# Side-chain swaps in a nanobody against a MaoC family dehydratase

The target was a MaoC family dehydratase N-terminal domain-containing protein from Burkholderiales.

Target sequence: MIDRKHIGYAPPATVWTLEKGRIAFFAKVIGLTDPIHTDEAAAKAAGYRGVVAPPTFIFGAESDAGVSMKMIQDFGIDLGKVLHGEQRFEFHAPACAGDTLRIETRVTDIYEKKGGLLEFVVREAKVTNQLGEHVADMRGVIVVRHG

Starting nanobody, numbered sequentially: EVQLQASGGGLVQAGGSLRLSCAASGRTFSKYGMAWFRQAPGKEREFVTAISSSGEIVSYTDSVKGRFTISRDNAKNTVYLEMNSLKPEDTAVYYCATNEGEYPVYRRKPSEYDYWGQGTQVTVSS

Structure prediction before any mutation:
């Protein structure tokens, strides 16, 4: 059983700079059709600073920081029991190539269902950029299945 | 070819609630996102909210945050707009739109959208 004392757990913020080539490649691989994700001229004509990162690109970088693994280890969670639950994102400003994002993540809730067979860890993240703009809010649920 | 039909408008008192629907034609609905725009008398069409094709990613204009909720039901080819705590300033014709992209959440200009539904009138009395 995950200790509720971990509500409020907040690892160091993740900071990284978005690269044009990686954004465009990712967008092509997942088959995005909107040219703002792959064509710099199209993105600039639409008023953006550069190619626009798809929201899923931003989430992938947060996972690569190893922050989720440290949390799983510190909470004593068996990685073999971890499932992904619901994810929701709210965007307020675009994230474009050349931007430096700061991602602050915090555990906001821990609860159980089905008599403790399912435990839930709720994570919320706030994304800001180099201009101090609020880019996005992310909420994700990690599910731990026992049994 | 995408055909959209917005419905659910009406007259409601300030503080009240209303649910709009946007039904889409065809079998490609699950592949694209959708946006809601509104146009008050004498004003230009303005962005209200958008939802990604998966339903996981949303965006709202500042004046509706916390009061409006966008959602979608891909089995029914429908996007919904739940409007709560309505204000007289929300009075407008509401339109749904798509450009067939997966992530319309950043596309806030009417000129960026290729397919539009017929509008549905929302009137909020004081």
């Amino acid at each position: 059983m995950i200790d509720r004392k971990h509500i409020g757990y907040a690892p160091p913020a993740t900071v990284w700079t978005l690269e044009k080539g990686r954004i465009a490649f990712f967008a092509k691989v997942i088959g995005l059709t909107d040219p703002i994700h792959t064509d710099e001229a199209a993105a600039k004509a639409a008023g953006y600073r550069g190619v626009v990162a798809p929201p899923t690109f931003i989430f992938g970088a947060e996972s690569d920081a190893g922050v989720s693994m440290k949390m799983i280890q510190d909470f004593g969670i068996d990685l073999g029991k971890v499932l992904h639950g619901e994810q929701r994102f709210e965007f307020h400003a675009p994230a474009c190539a050349g931007d430096t994002l700061r991602i602050e993540t915090r555990v906001t809730d821990i609860y159980e269902k089905k008599g403790g067979l399912l435990e839930f860890v709720v994570r919320e993240a706030k994304v800001t950029n180099q201009l101090g703009e609020h880019v996005a809010d992310m909420r994700g649920v990690i599910v731990v299945r026992h049994g | 070819e995408v055909q959209l039909q917005a419905s659910g408008g009406g007259l409601v008192q300030a503080g009240g609630s209303l649910r709009l629907s946007c039904a889409a034609s065809g079998r490609t609905f699950s592949k694209y996102g959708m946006a809601w725009f509104r146009q008050a008398p004498g004003k230009e069409r303005e962005f209200v909210t958008a939802i990604s094709s998966s339903g996981e990613i949303v965006s709202y204009t500042d004046s509706v945050k916390g009061r409006f909720t966008i959602s979608r039901d891909n089995a029914k080819n429908t996007v919904y707009l739940e409007m709560n705590s309505l204000k007289p300033e929300d009075t407008a014709v509401y339109y749904c739109a798509t450009n067939e992209g997966e992530y319309p959440v950043y596309r806030r200009k009417p000129s960026e959208y290729d397919y539009w539904g017929q509008g549905t009138q929302v009137t909020v009395s004081s």

All structures and outcomes here are computed predictions rather than measurements, and real binding may differ.

## Step 1: Y103I/Y106M

The CDR3 pair Y103I/Y106M seemed to hurt predicted binding. Y103 had rested against target L32 and P55, while Y106 had packed against target V52, F91 and P94 and hydrogen-bonded through its backbone to Y48. The variant could not be placed reliably. Losing two aromatic rings probably left these nonpolar surfaces poorly covered, though neither swap could be blamed individually.

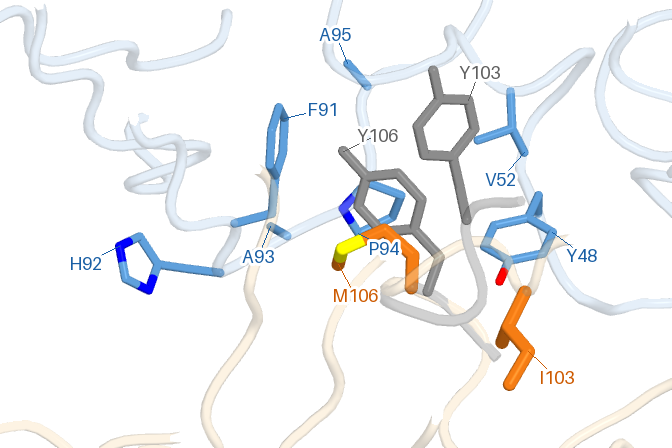
Y103I/Y106M near target Y48, V52, F91 and P94, with old side chains gray, new ones orange and target residues blue. These views use one predicted model apiece and draw its polar contacts as dashes; only those that persist from model to model count as bonds in the text.

## Step 2: Y103R

The model suggested that Y103R left affinity lower than before. A flexible, charged side chain replaced the ring lying on target L32 and P55, and no dependable pose emerged. Those nonpolar neighbors presumably offered arginine's charge little compensation.

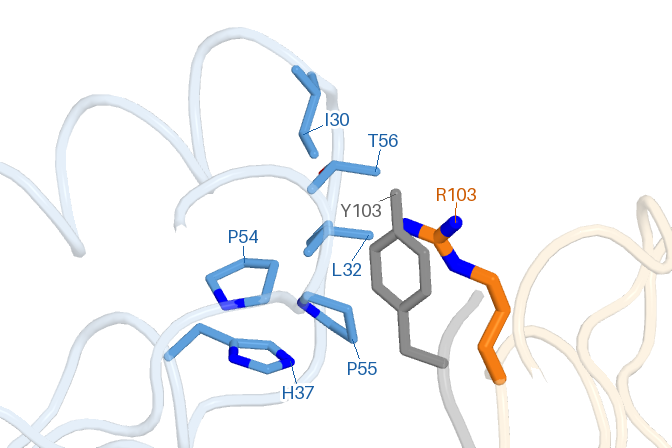
Y103R beside target L32, H37 and P55.

## Step 3: V58L/S59E

Introduced into CDR2, V58L/S59E compromised predicted affinity. V58 had paired with a target strand through backbone hydrogen bonds to F89 and F91, while touching R88 and E90. S59 had hydrogen-bonded to the backbone of target F91. The new pose was uncertain. Leucine favors strands less than valine does, and glutamate added a negative charge near target E90, so either could have disturbed the pairing.

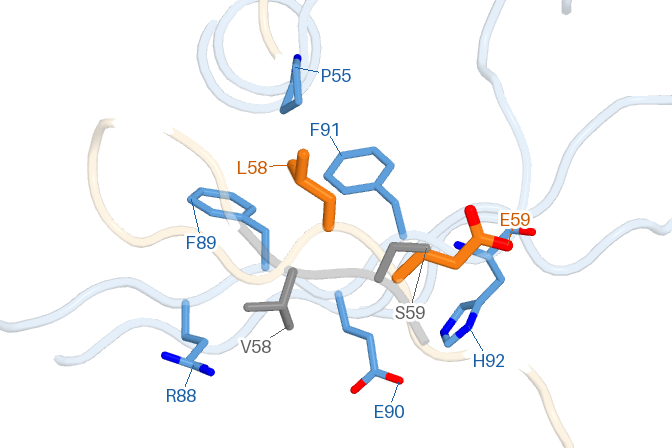
V58L/S59E laid onto the earlier pose, beside target R88 to H92.

## Step 4: V58I/R108T

With V58I/R108T, the binder likely ranked below the parent sequence. Isoleucine kept the branching of V58 but added bulk beside target R88 and E90. In CDR3, R108 had only grazed target F91 and H92. The variant had no reliable placement, and the old contacts did not reveal which swap mattered.

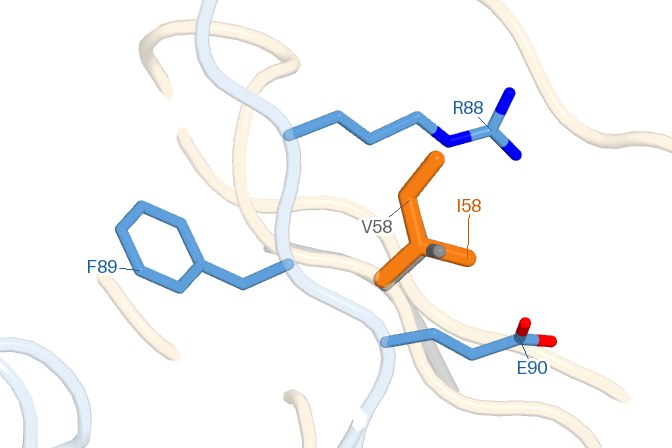
V58I beside target R88, F89 and E90.

## Step 5: Y106R

Y106R appeared to weaken binding in the prediction, and its pose was unresolved. This swap alone removed the ring from target V52, F91 and P94, suggesting that the patch preferred a hydrophobic partner to a charged one.

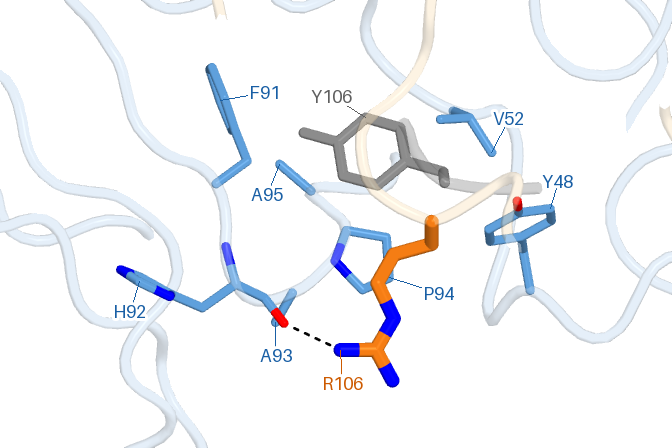
Y106R near target Y48, V52, F91 and P94.

## Step 6: Y106F/D114A

According to the model, Y106F/D114A raised affinity. F106 retained tyrosine's packing and its backbone hydrogen bond to target Y48, and also reached target H37 and P55. Shedding the hydroxyl may have let the ring settle more snugly. Position 114 in CDR3 made no lasting target contact before or after, but an indirect contribution remained possible. Both swaps entered the parent sequence.

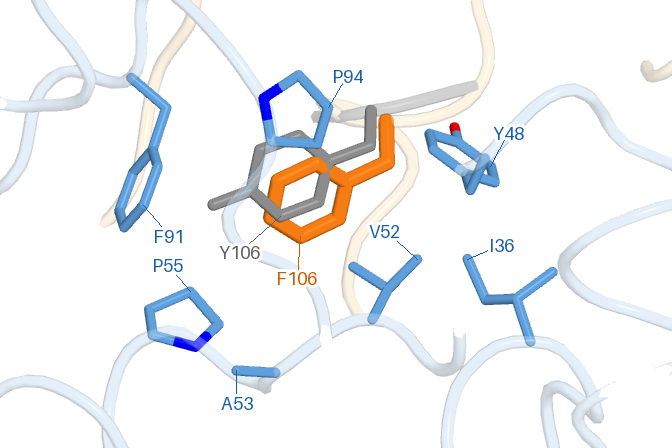
Y106F among target Y48, V52, P55, F91 and P94.

## Step 7: G55E/F106L

Once introduced, G55E/F106L severely compromised computed affinity and left no credible pose. Leucine lacked the flat face that F106 had presented to target H37, V52, P55, F91 and P94. G55 in CDR2 had made no stable contact, but replacing a glycine can strain a turn, so both swaps were suspects.

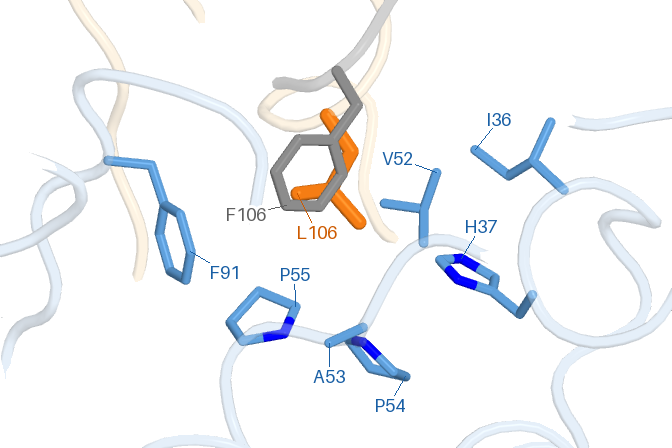
F106L near target H37, V52, P55 and F91.

## Step 8: I57K/V58Q

With I57K/V58Q, the binder was expected to rank far below the parent sequence. I57 in CDR2 had nestled against target P55, F89 and F91, and V58 had held the strand pairing. The model could not settle on a pose. A charge facing that hydrophobic cluster, together with the loss of two strand-favoring residues, was a plausible cause.

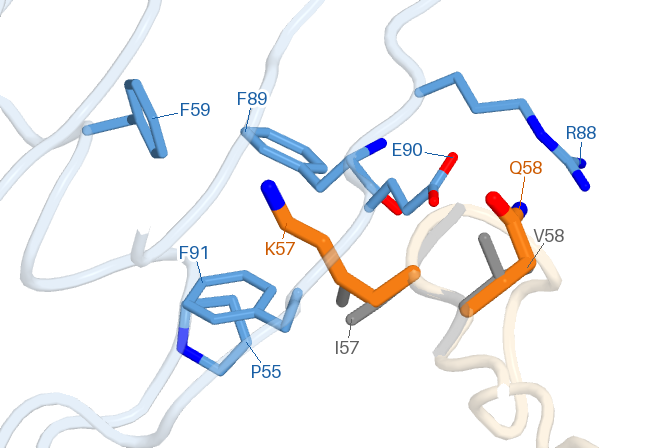
I57K/V58Q laid onto the earlier pose, near target P55, F89, E90 and F91.

## Step 9: Y103F

Y103F seemed not to matter for predicted binding. Phenylalanine lay against target L32 and P55 just as tyrosine had, implying that the ring did the work and the hydroxyl was dispensable. The parent sequence kept Y103.

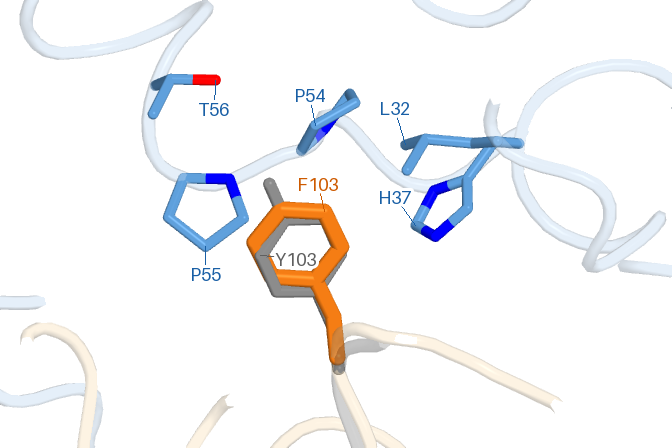
Y103F beside target L32, H37 and P55.

## Step 10: V58N/R108T

The model put the affinity of V58N/R108T lower than before, without a trustworthy pose. Asparagine is a poor strand former and may have loosened the backbone pairing with target F89 and F91. However, R108T also appeared in step 4, so losing the arginine's light touch on target F91 and H92 could have contributed both times.

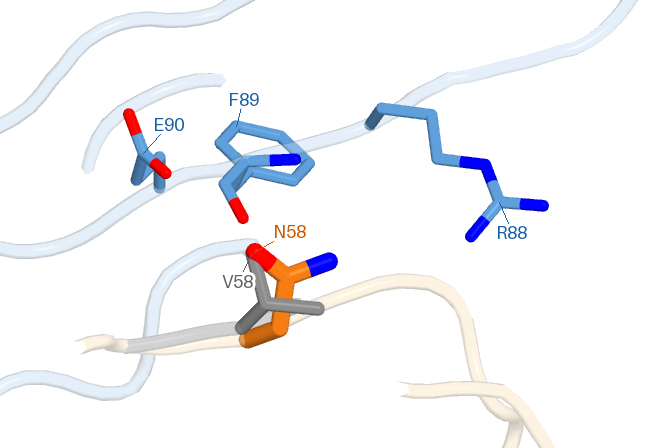
V58N beside target R88, F89 and E90.

## Step 11: Y103N

Placed in the binder, Y103N reduced predicted affinity and left the binding position unclear. Small, polar asparagine probably could not cover target L32 and P55 as either aromatic residue had.

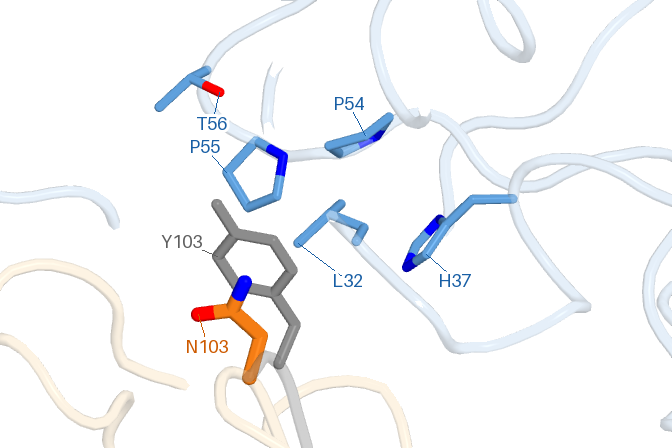
Y103N near target L32, H37 and P55.

## Step 12: I57V

With I57V, the binder likely ranked above the parent sequence. Valine, one carbon smaller, still packed against target P55, F89 and F91, while the binder's F106 lost its contact with P94. The contacts did not explain the gain, although an easier fit in a tight space was possible. V57 was carried forward.

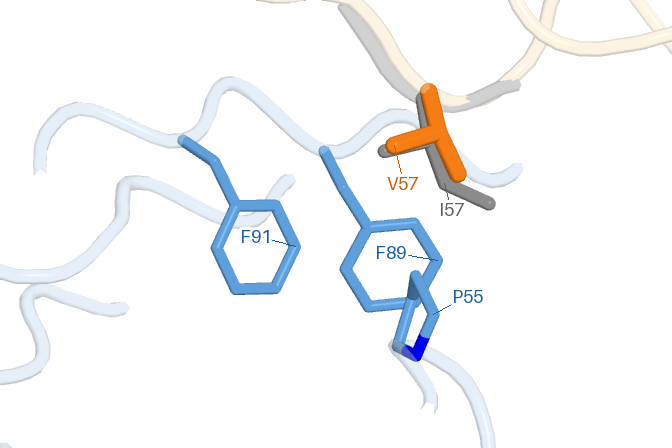
I57V against target P55, F89 and F91.

## Step 13: R107P

R107P in CDR3 seemed to hurt modelled binding badly. Arginine had formed a salt bridge with target D34, whereas proline merely brushed target I36. The binder shifted: its framework residue K65 gained packing against target H92, but its F106 lost both the H37 contact and the backbone hydrogen bond to Y48. The missing charge and proline's rigid backbone may both have unseated the loop.

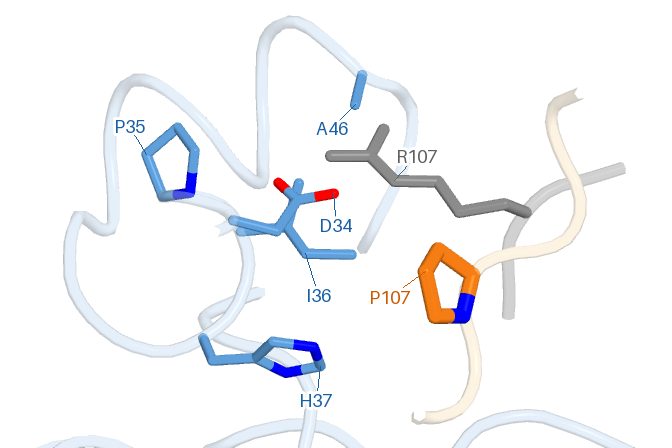
R107P near target D34, I36 and H37.

## Step 14: S53G/G101A

The model suggested that S53G/G101A left affinity higher than before. Position 53 in CDR2 had no persistent target contact in either form, while A101 in CDR3 lightly touched target D34, which glycine had not. Neighboring E102 gained packing against target T33 and a hydrogen bond to the D34 backbone, and the binder's K65 packed against target H92. Alanine may have steadied CDR3, but the swaps were not tested separately. Both joined the parent sequence.

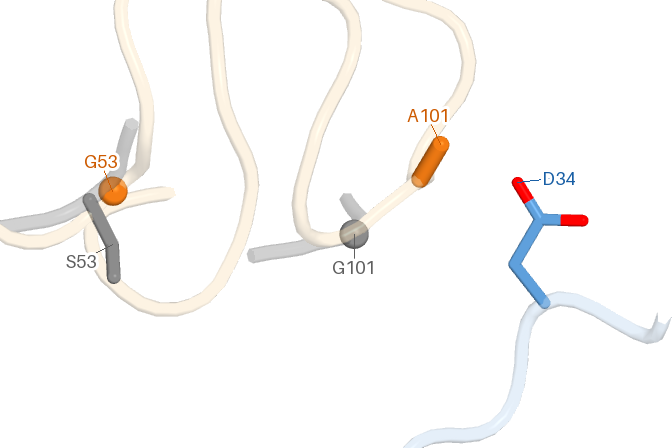
S53G/G101A, with target D34.

## Step 15: V57L

Introduced alone, V57L sharply lowered predicted affinity, and no convincing pose remained. Leucine is hydrophobic too, but branches farther from the backbone than valine or isoleucine. The space against target P55, F89 and F91 therefore seemed to select for shape as well as hydrophobicity.

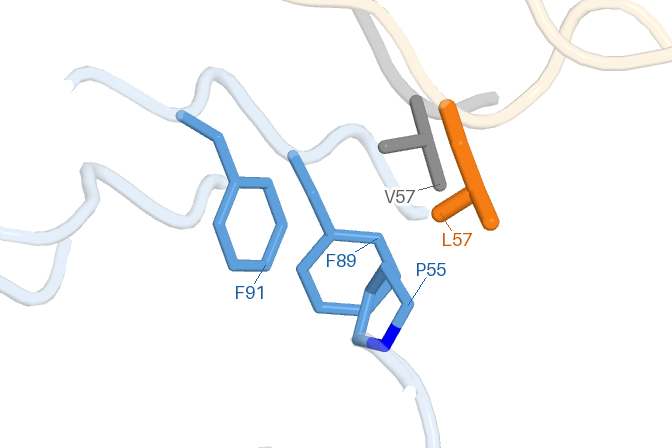
V57L beside target P55, F89 and F91.

## The resulting design

The best design came from step 14 and carried S53G/I57V/G101A/Y106F/D114A. It had a confidently modelled interface and was predicted to bind far better than the starting nanobody.

Final sequence: EVQLQASGGGLVQAGGSLRLSCAASGRTFSKYGMAWFRQAPGKEREFVTAISGSGEVVSYTDSVKGRFTISRDNAKNTVYLEMNSLKPEDTAVYYCATNEAEYPVFRRKPSEYAYWGQGTQVTVSS

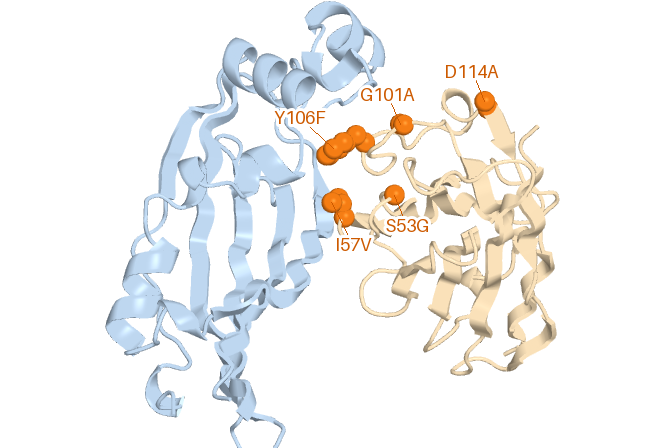
The final complex, with the target pale blue, the binder pale orange and side chains that differ from the start as orange spheres.

## What the target wanted from a binder

The predictions favored a CDR2 strand paired with target F89 and F91 through binder E56, V58 and S59, flanked by framework Y60 on target E90 and K65 on H92. Position 57 called for a hydrophobic side chain branched close to the backbone, with valine ahead of isoleucine and leucine strongly disfavored. Valine remained the safest choice at 58, although every alternative came with a second swap.

In CDR3, the predictions favored tyrosine or phenylalanine at 103, over target L32 and P55, and an aromatic ring at 106, against target H37, V52, P55 and F91. The best design used phenylalanine there, acquired together with D114A. Polar contacts completed the interface, with binder E102 hydrogen-bonding to target T33 and D34 and binder R107 forming a salt bridge with D34. The changes to avoid were charged or small polar residues on the hydrophobic patches, loss of either aromatic ring, and proline in place of R107.